Interviewer: One leucine near the end of the target chain touches both of the binder's interface helices. The target is a bacterial pyridoxamine 5'-phosphate oxidase N-terminal domain-containing protein.

Its sequence is: MDDELPHWTHGTVCILATGGEGPHAIPVSTAVRTSETRIVLALGARRGSLRRLREDPRVALTVLAAGDVAFTAHGTAQVVADPLPGLDGVVGVEINVERVSSHKRPTFSIADGVAWGWADDEARERDAAVRSALLTL

The starting 89-residue minibinder is: NDLEGLSPRERRRLEREVRRAERRVRRLERLFERAARDPDLKRRNRGAFSQAEAFFEVFRQLARKGLPRQMLKILRYIEDVRDAAGIKE

Predicted structure:
Amino acid sequence: MDDELPHWTHGTVCILATGGEGPHAIPVSTAVRTSETRIVLALGARRGSLRRLREDPRVALTVLAAGDVAFTAHGTAQVVADPLPGLDGVVGVEINVERVSSHKRPTFSIADGVAWGWADDEARERDAAVRSALLTL
Amino acid sequence: NDLEGLSPRERRRLEREVRRAERRVRRLERLFERAARDPDLKRRNRGAFSQAEAFFEVFRQLARKGLPRQMLKILRYIEDVRDAAGIKE
Repeated sequence: MDDELPHWTHGTVCILATGGEGPHAIPVSTAVRTSETRIVLALGARRGSLRRLREDPRVALTVLAAGDVAFTAHGTAQVVADPLPGLDGVVGVEINVERVSSHKRPTFSIADGVAWGWADDEARERDAAVRSALLTL
Repeated sequence: NDLEGLSPRERRRLEREVRRAERRVRRLERLFERAARDPDLKRRNRGAFSQAEAFFEVFRQLARKGLPRQMLKILRYIEDVRDAAGIKE
């Protein structure tokens, strides 16, 4: 039974899982829900996850976020911008969501996702630019 | 440049669409602000409210850059968020 793709708070750290050569997972903070079946995110051009999803597009994205958001989206990923406009070394990836598995249980709640911050204003501004570029795809 | 290659008629049409979108986004911002006064609705839709705020900021950035096609795309994303959160006109 498939659940609807939830919304999650902006900037939530999610876990992107890729396969290919074997299980591989990384944290990502740029994942944005753009429709019920679509997630976009950015990866550095040299990330192992990018190589893996080009070879085997099956991916999963696990989200644990404030407001008792706990789920995994399963789908297929593809590169939709290489590079993101105006952002060398950063690639835009689209996940076409095929199935959502809820992990919510009445026995726990999630007050917040992982606390995360940028080291300085330059990093924060670059992240904002990445996010703006992603949303134009 | 979103306007390159457009005829004068096409450019004027796009400009009208952008003006309508700017008005709609202002209304949506007020709608989300009013909806946020309901603590139960806000709690149940914390992700959607957060996402909408991010999209409003991106819309403003695109307007400053003069990127009308992308502004229209962001408006569609905001409308999807409003609908998902059950926020009515």

How do they meet?

Designer: That leucine is L135, and the binder's F55 and V58 in helix 3, with I74 and Y77 in helix 4, gather around it. Helix 3 also reaches the target loop from H7 to H10. All structures and binding effects here are computed, and none has been tested experimentally.

Interviewer: What does F55L do in the first round?

Designer: Predicted binding is reduced. The binder's F55 rests against target V32 and L135, and the leucine variant has no reliable placement. A smaller hydrophobic side chain may fill that space less well.

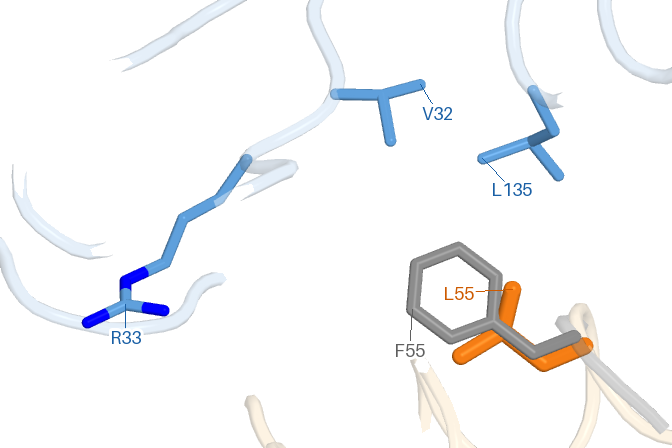
F55L beside target V32, R33 and L135, with the old side chain gray, the new one orange and target residues blue. These views use one predicted model apiece and draw its polar contacts as dashes; a bond that most other predictions lack is treated as absent in the text.

Interviewer: And A48F, earlier in helix 3?

Designer: It is predicted to destabilize the complex. The alanine sits against target H7, where a bulky ring may not fit, though the variant's position is uncertain.

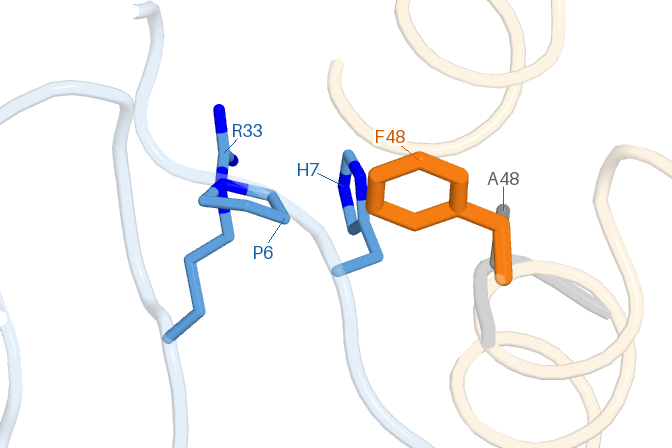
A48F laid onto the earlier design's pose, near target P6, H7 and R33.

Interviewer: What about R44K, R46P and F55Y together?

Designer: The predicted effect is negative. Binder R44, in helix 2, has no consistent target contact, while R46 touches target A66 and forms a salt bridge with D112. Proline removes that charge, and tyrosine adds a hydroxyl near target V32 and L135. With no dependable structure, the cause stays open.

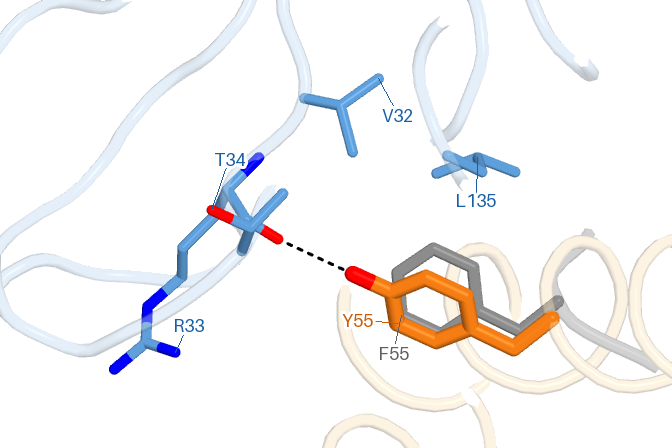
F55Y with target V32, R33, T34 and L135.

Interviewer: How do R46L, G47P and Y77E fare?

Designer: They reduce predicted binding and leave the pose unresolved. Leucine cannot keep the salt bridge, and proline replaces a glycine that grazes the target's H7 loop. Glutamate removes a ring that lies on target T34 and L135 and hydrogen-bonds to R38. Any of these could contribute.

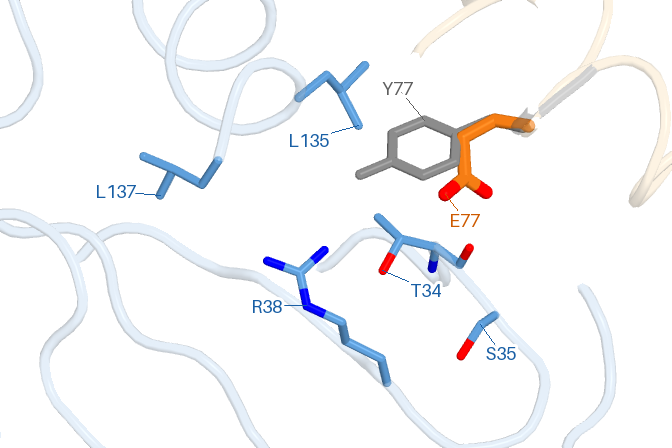
Y77E overlaid on the earlier pose, with target T34, R38 and L135.

Interviewer: What happens with Q51W?

Designer: The complex is predicted to be destabilized. This helix 3 glutamine hydrogen-bonds to target H7 and the backbone of R33. Tryptophan probably cannot reproduce those bonds, although its own contacts are uncertain.

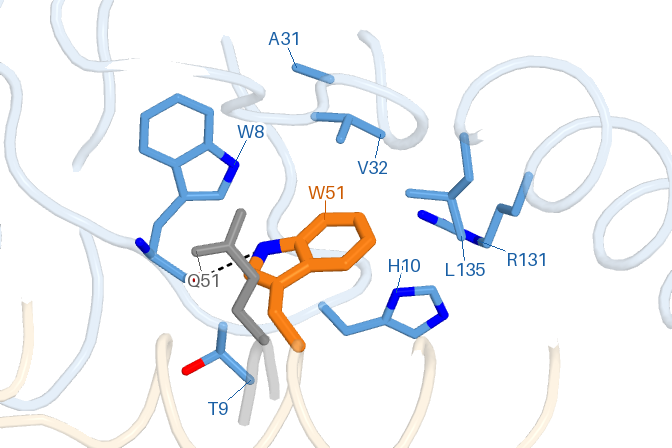
Q51W among target W8, H10, V32 and L135.

Interviewer: And K73R, in helix 4?

Designer: Predicted binding is essentially unchanged, so lysine stays. It lies against target T136 and L137 and hydrogen-bonds to their backbone, whereas arginine only brushes that stretch. The contacts don't explain the tie, though both residues are positively charged.

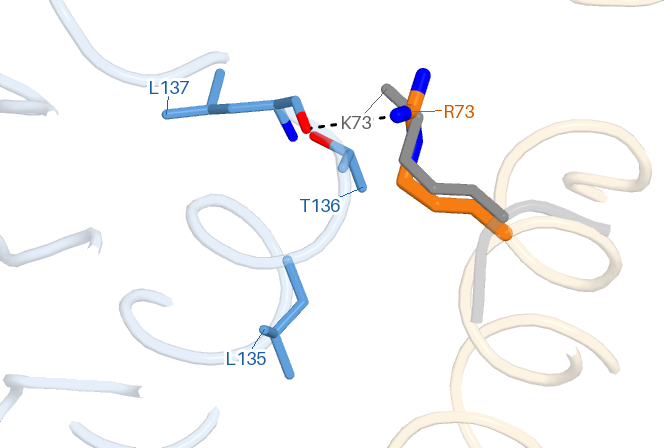
K73R beside target L135, T136 and L137.

Interviewer: What does S50N do?

Designer: Its predicted effect is negative. The binder's serine fits against target T9 and hydrogen-bonds to the backbone of H10. Asparagine is polar too, but may be too long for that geometry; no clear pose emerges.

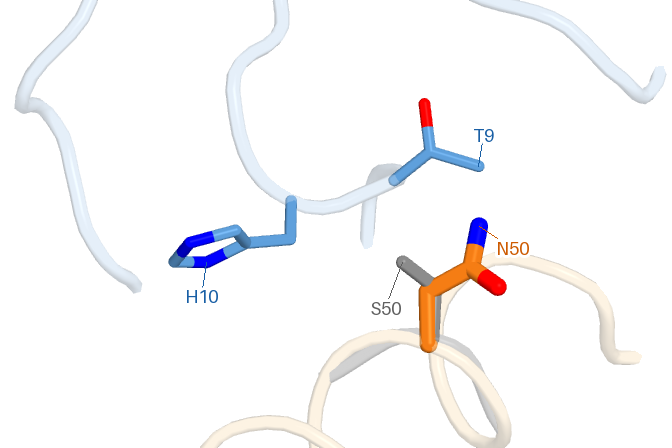
S50N placed on the earlier pose, beside target T9 and H10.

Interviewer: How about R46H, Y77F and V81F?

Designer: Together they are predicted to destabilize the complex, with no settled arrangement. Histidine is a poor salt-bridge partner for target D112, F77 lacks the hydroxyl for bonding to target R38, and F81 adds bulk where valine skims target H7. Their effects can't be separated.

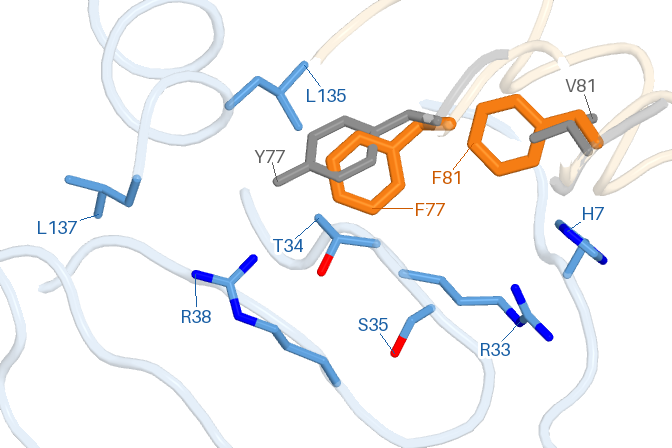
Y77F and V81F on the earlier pose, with target H7, T34, R38 and L135.

Interviewer: And R46P, G47A and V81I?

Designer: Predicted binding is reduced, so the starting sequence remains the best design so far. The arginine that pairs with target D112 goes, and two residues bordering target H7 grow. Crowding is possible, but the structure is too uncertain to show it.

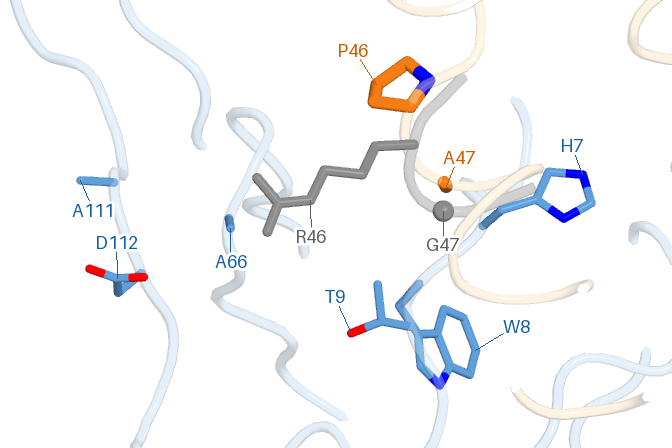
R46P and G47A near target H7, W8, T9, A66 and D112.

Interviewer: What comes of A48Q, F55R and Q61M, all in helix 3?

Designer: Predicted binding is improved, and all three carry forward. Binder R55 keeps the contact with target L135 and adds a hydrogen bond to the R33 backbone; arginine offers both a hydrocarbon stem and a polar tip. Binder Q48 hydrogen-bonds to target H7, while M61 gives up glutamine's bond to target S132. The binder's Q51 also gains a bond to the target's W8 backbone. This round alone can't assign the credit.

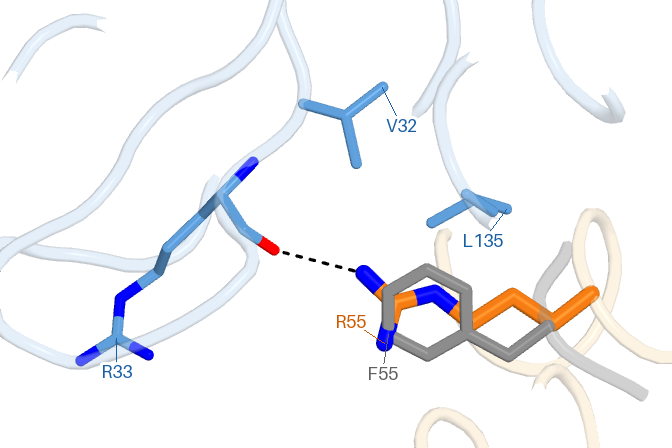
F55R with target V32, R33 and L135.

Interviewer: From there, what do G47L, Q48N and D80Q do?

Designer: The predicted effect is strongly negative, and the binder has no trustworthy pose. Leucine may crowd the target's H7 loop, asparagine shortens the side chain bonded to H7, and D80Q removes a helix 4 charge near target T34.

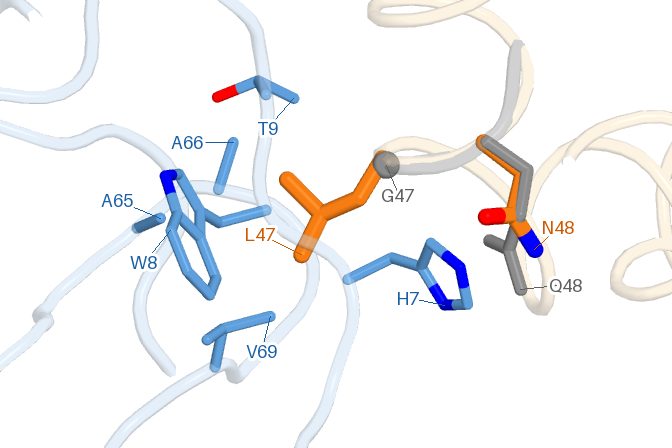
G47L and Q48N superimposed on the earlier pose, near target H7, W8 and T9.

Interviewer: What about Q48A, which restores the original alanine?

Designer: It is predicted to stabilize the complex greatly, giving a new best design so far. Alanine hardly touches target H7, but binder Q51 now rests against that histidine, and binder D80 gains a hydrogen bond to it and a salt bridge with target R33. A small residue may let its neighbors make better contacts. The gain over the start therefore rests on F55R and Q61M as a pair.

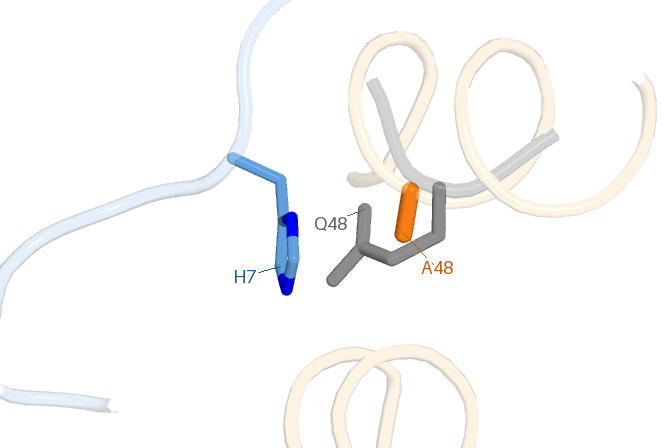
Q48A beside target H7.

Interviewer: How do R46L, G47A and K73H compare?

Designer: Predicted binding is sharply reduced. Leucine cannot pair with target D112, alanine adds bulk by the H7 loop, and histidine may not reach the target's T136 backbone as lysine does. Without a reliable pose, these remain possibilities.

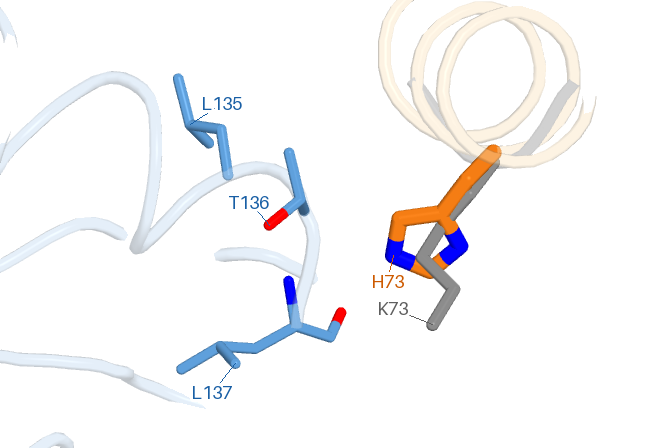
K73H laid onto the earlier pose, with target L135, T136 and L137.

Interviewer: And R55P?

Designer: It is predicted to destabilize the complex severely. Proline loses the bond to the target's R33 backbone, scarcely reaches L135, and probably distorts helix 3. Binder S50 and E53 pick up contacts with target R131, but R46, Q51 and A54 lose theirs with target D112, W8 and H10, respectively.

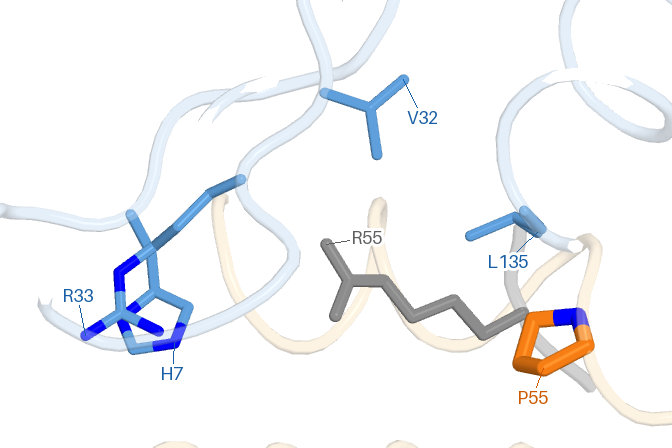
R55P with target H7, V32, R33 and L135.

Interviewer: What does Y77T do on its own?

Designer: The predicted effect is negative. Tyrosine covers target T34 and L135 and hydrogen-bonds to R38 and the L137 backbone, while threonine merely grazes L135. Despite some new packing elsewhere, binder D80 also loses its bond to target H7. A hydroxyl without the ring's reach seems insufficient.

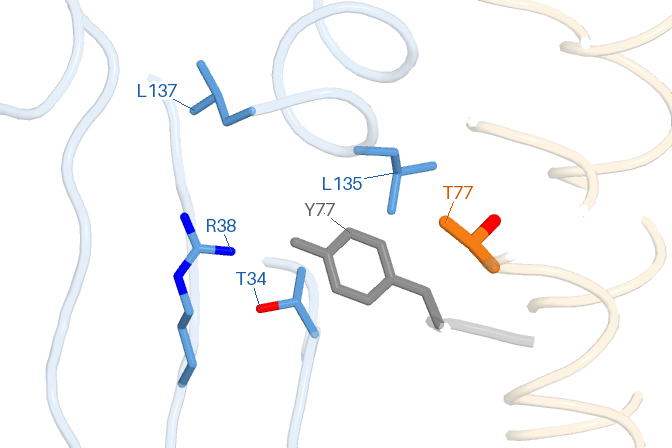
Y77T beside target T34, R38, L135 and L137.

Interviewer: And I74V, a turn away in the same helix?

Designer: This substitution improves predicted binding and is kept. Both side chains touch target L135. Elsewhere, binder D80 gains contact with target S35, and binder R46 loses its salt bridge to D112. The smaller residue may let helix 4 settle differently, but the contacts don't clearly explain the gain.

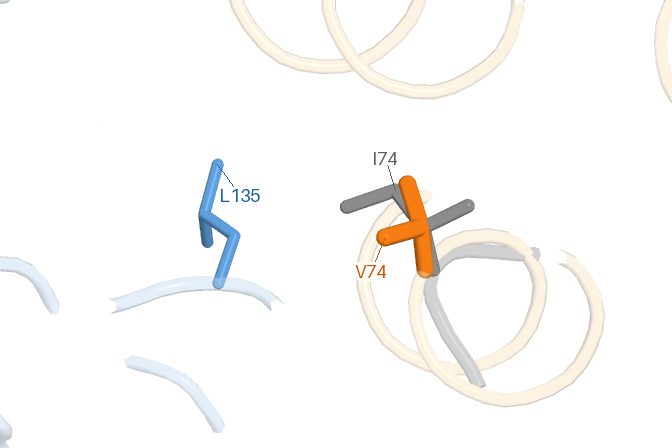
I74V next to target L135.

Interviewer: What happens with G47R?

Designer: Predicted binding is greatly reduced, with no well-defined pose. The glycine lies just at the surface of target H7, W8 and T9, which suggests there is little room for a long side chain.

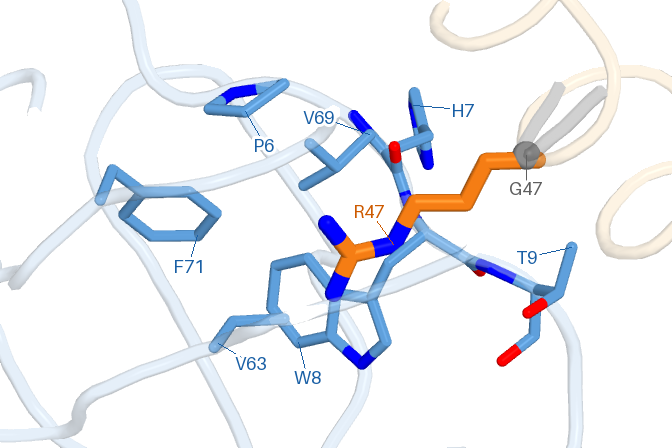
G47R overlaid on the earlier pose, among target H7, W8, T9, V63 and F71.

Interviewer: And Q51M?

Designer: The predicted effect is strongly negative. Methionine lies against target H10, V32 and L135 but gives up glutamine's hydrogen bond to the W8 backbone. Binder K73 also loses hold of target T136, and V74 of target L135. As with tryptophan, a hydrophobic side chain seems a poor exchange for this polar anchor.

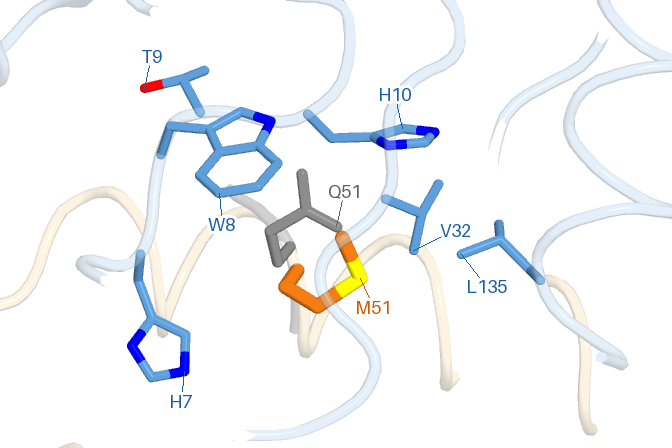
Q51M with target W8, H10, V32 and L135.

Interviewer: Which design comes out best overall?

Designer: The one carrying F55R, Q61M and I74V. Its predicted binding is greatly improved over the start, and its interface is modeled with confidence.

Its sequence is: NDLEGLSPRERRRLEREVRRAERRVRRLERLFERAARDPDLKRRNRGAFSQAEARFEVFRMLARKGLPRQMLKVLRYIEDVRDAAGIKE

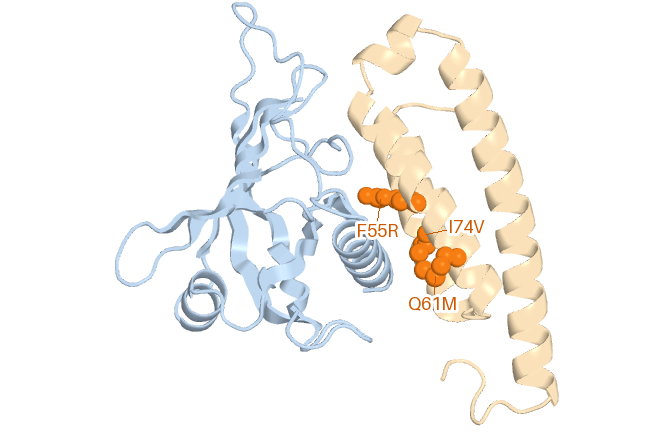
The final complex, with the target pale blue, the binder pale orange and side chains that differ from the start as orange spheres.

Interviewer: So what does this target want from a binder?

Designer: The predictions favor packing around target L135, bordered by hydrogen bonds to the target's backbone. The binder's R55, V58, V74 and Y77 supply the packing. Valine is preferred to isoleucine at 74, and tyrosine at 77 also reaches target R38 and L137. Arginine at 55 bonds to the R33 backbone, though its benefit is never separated from Q61M.

Around that patch, they favor binder S50, Q51 and K73, which bond to the backbone of target H10, W8 and T136, with arginine tolerated at 73. Binder D80 engages target H7 and R33. Beside the H7 loop, small residues do best: glycine at 47 and alanine at 48.

The predictions argue against bulk at those two positions, asparagine at 50, hydrophobic replacements at 51, leucine or proline at 55, and losing the ring at 77. Even an added hydrogen bond, like that of binder Q48, can come with weaker predicted binding, so each contact needs judging alongside its neighbors.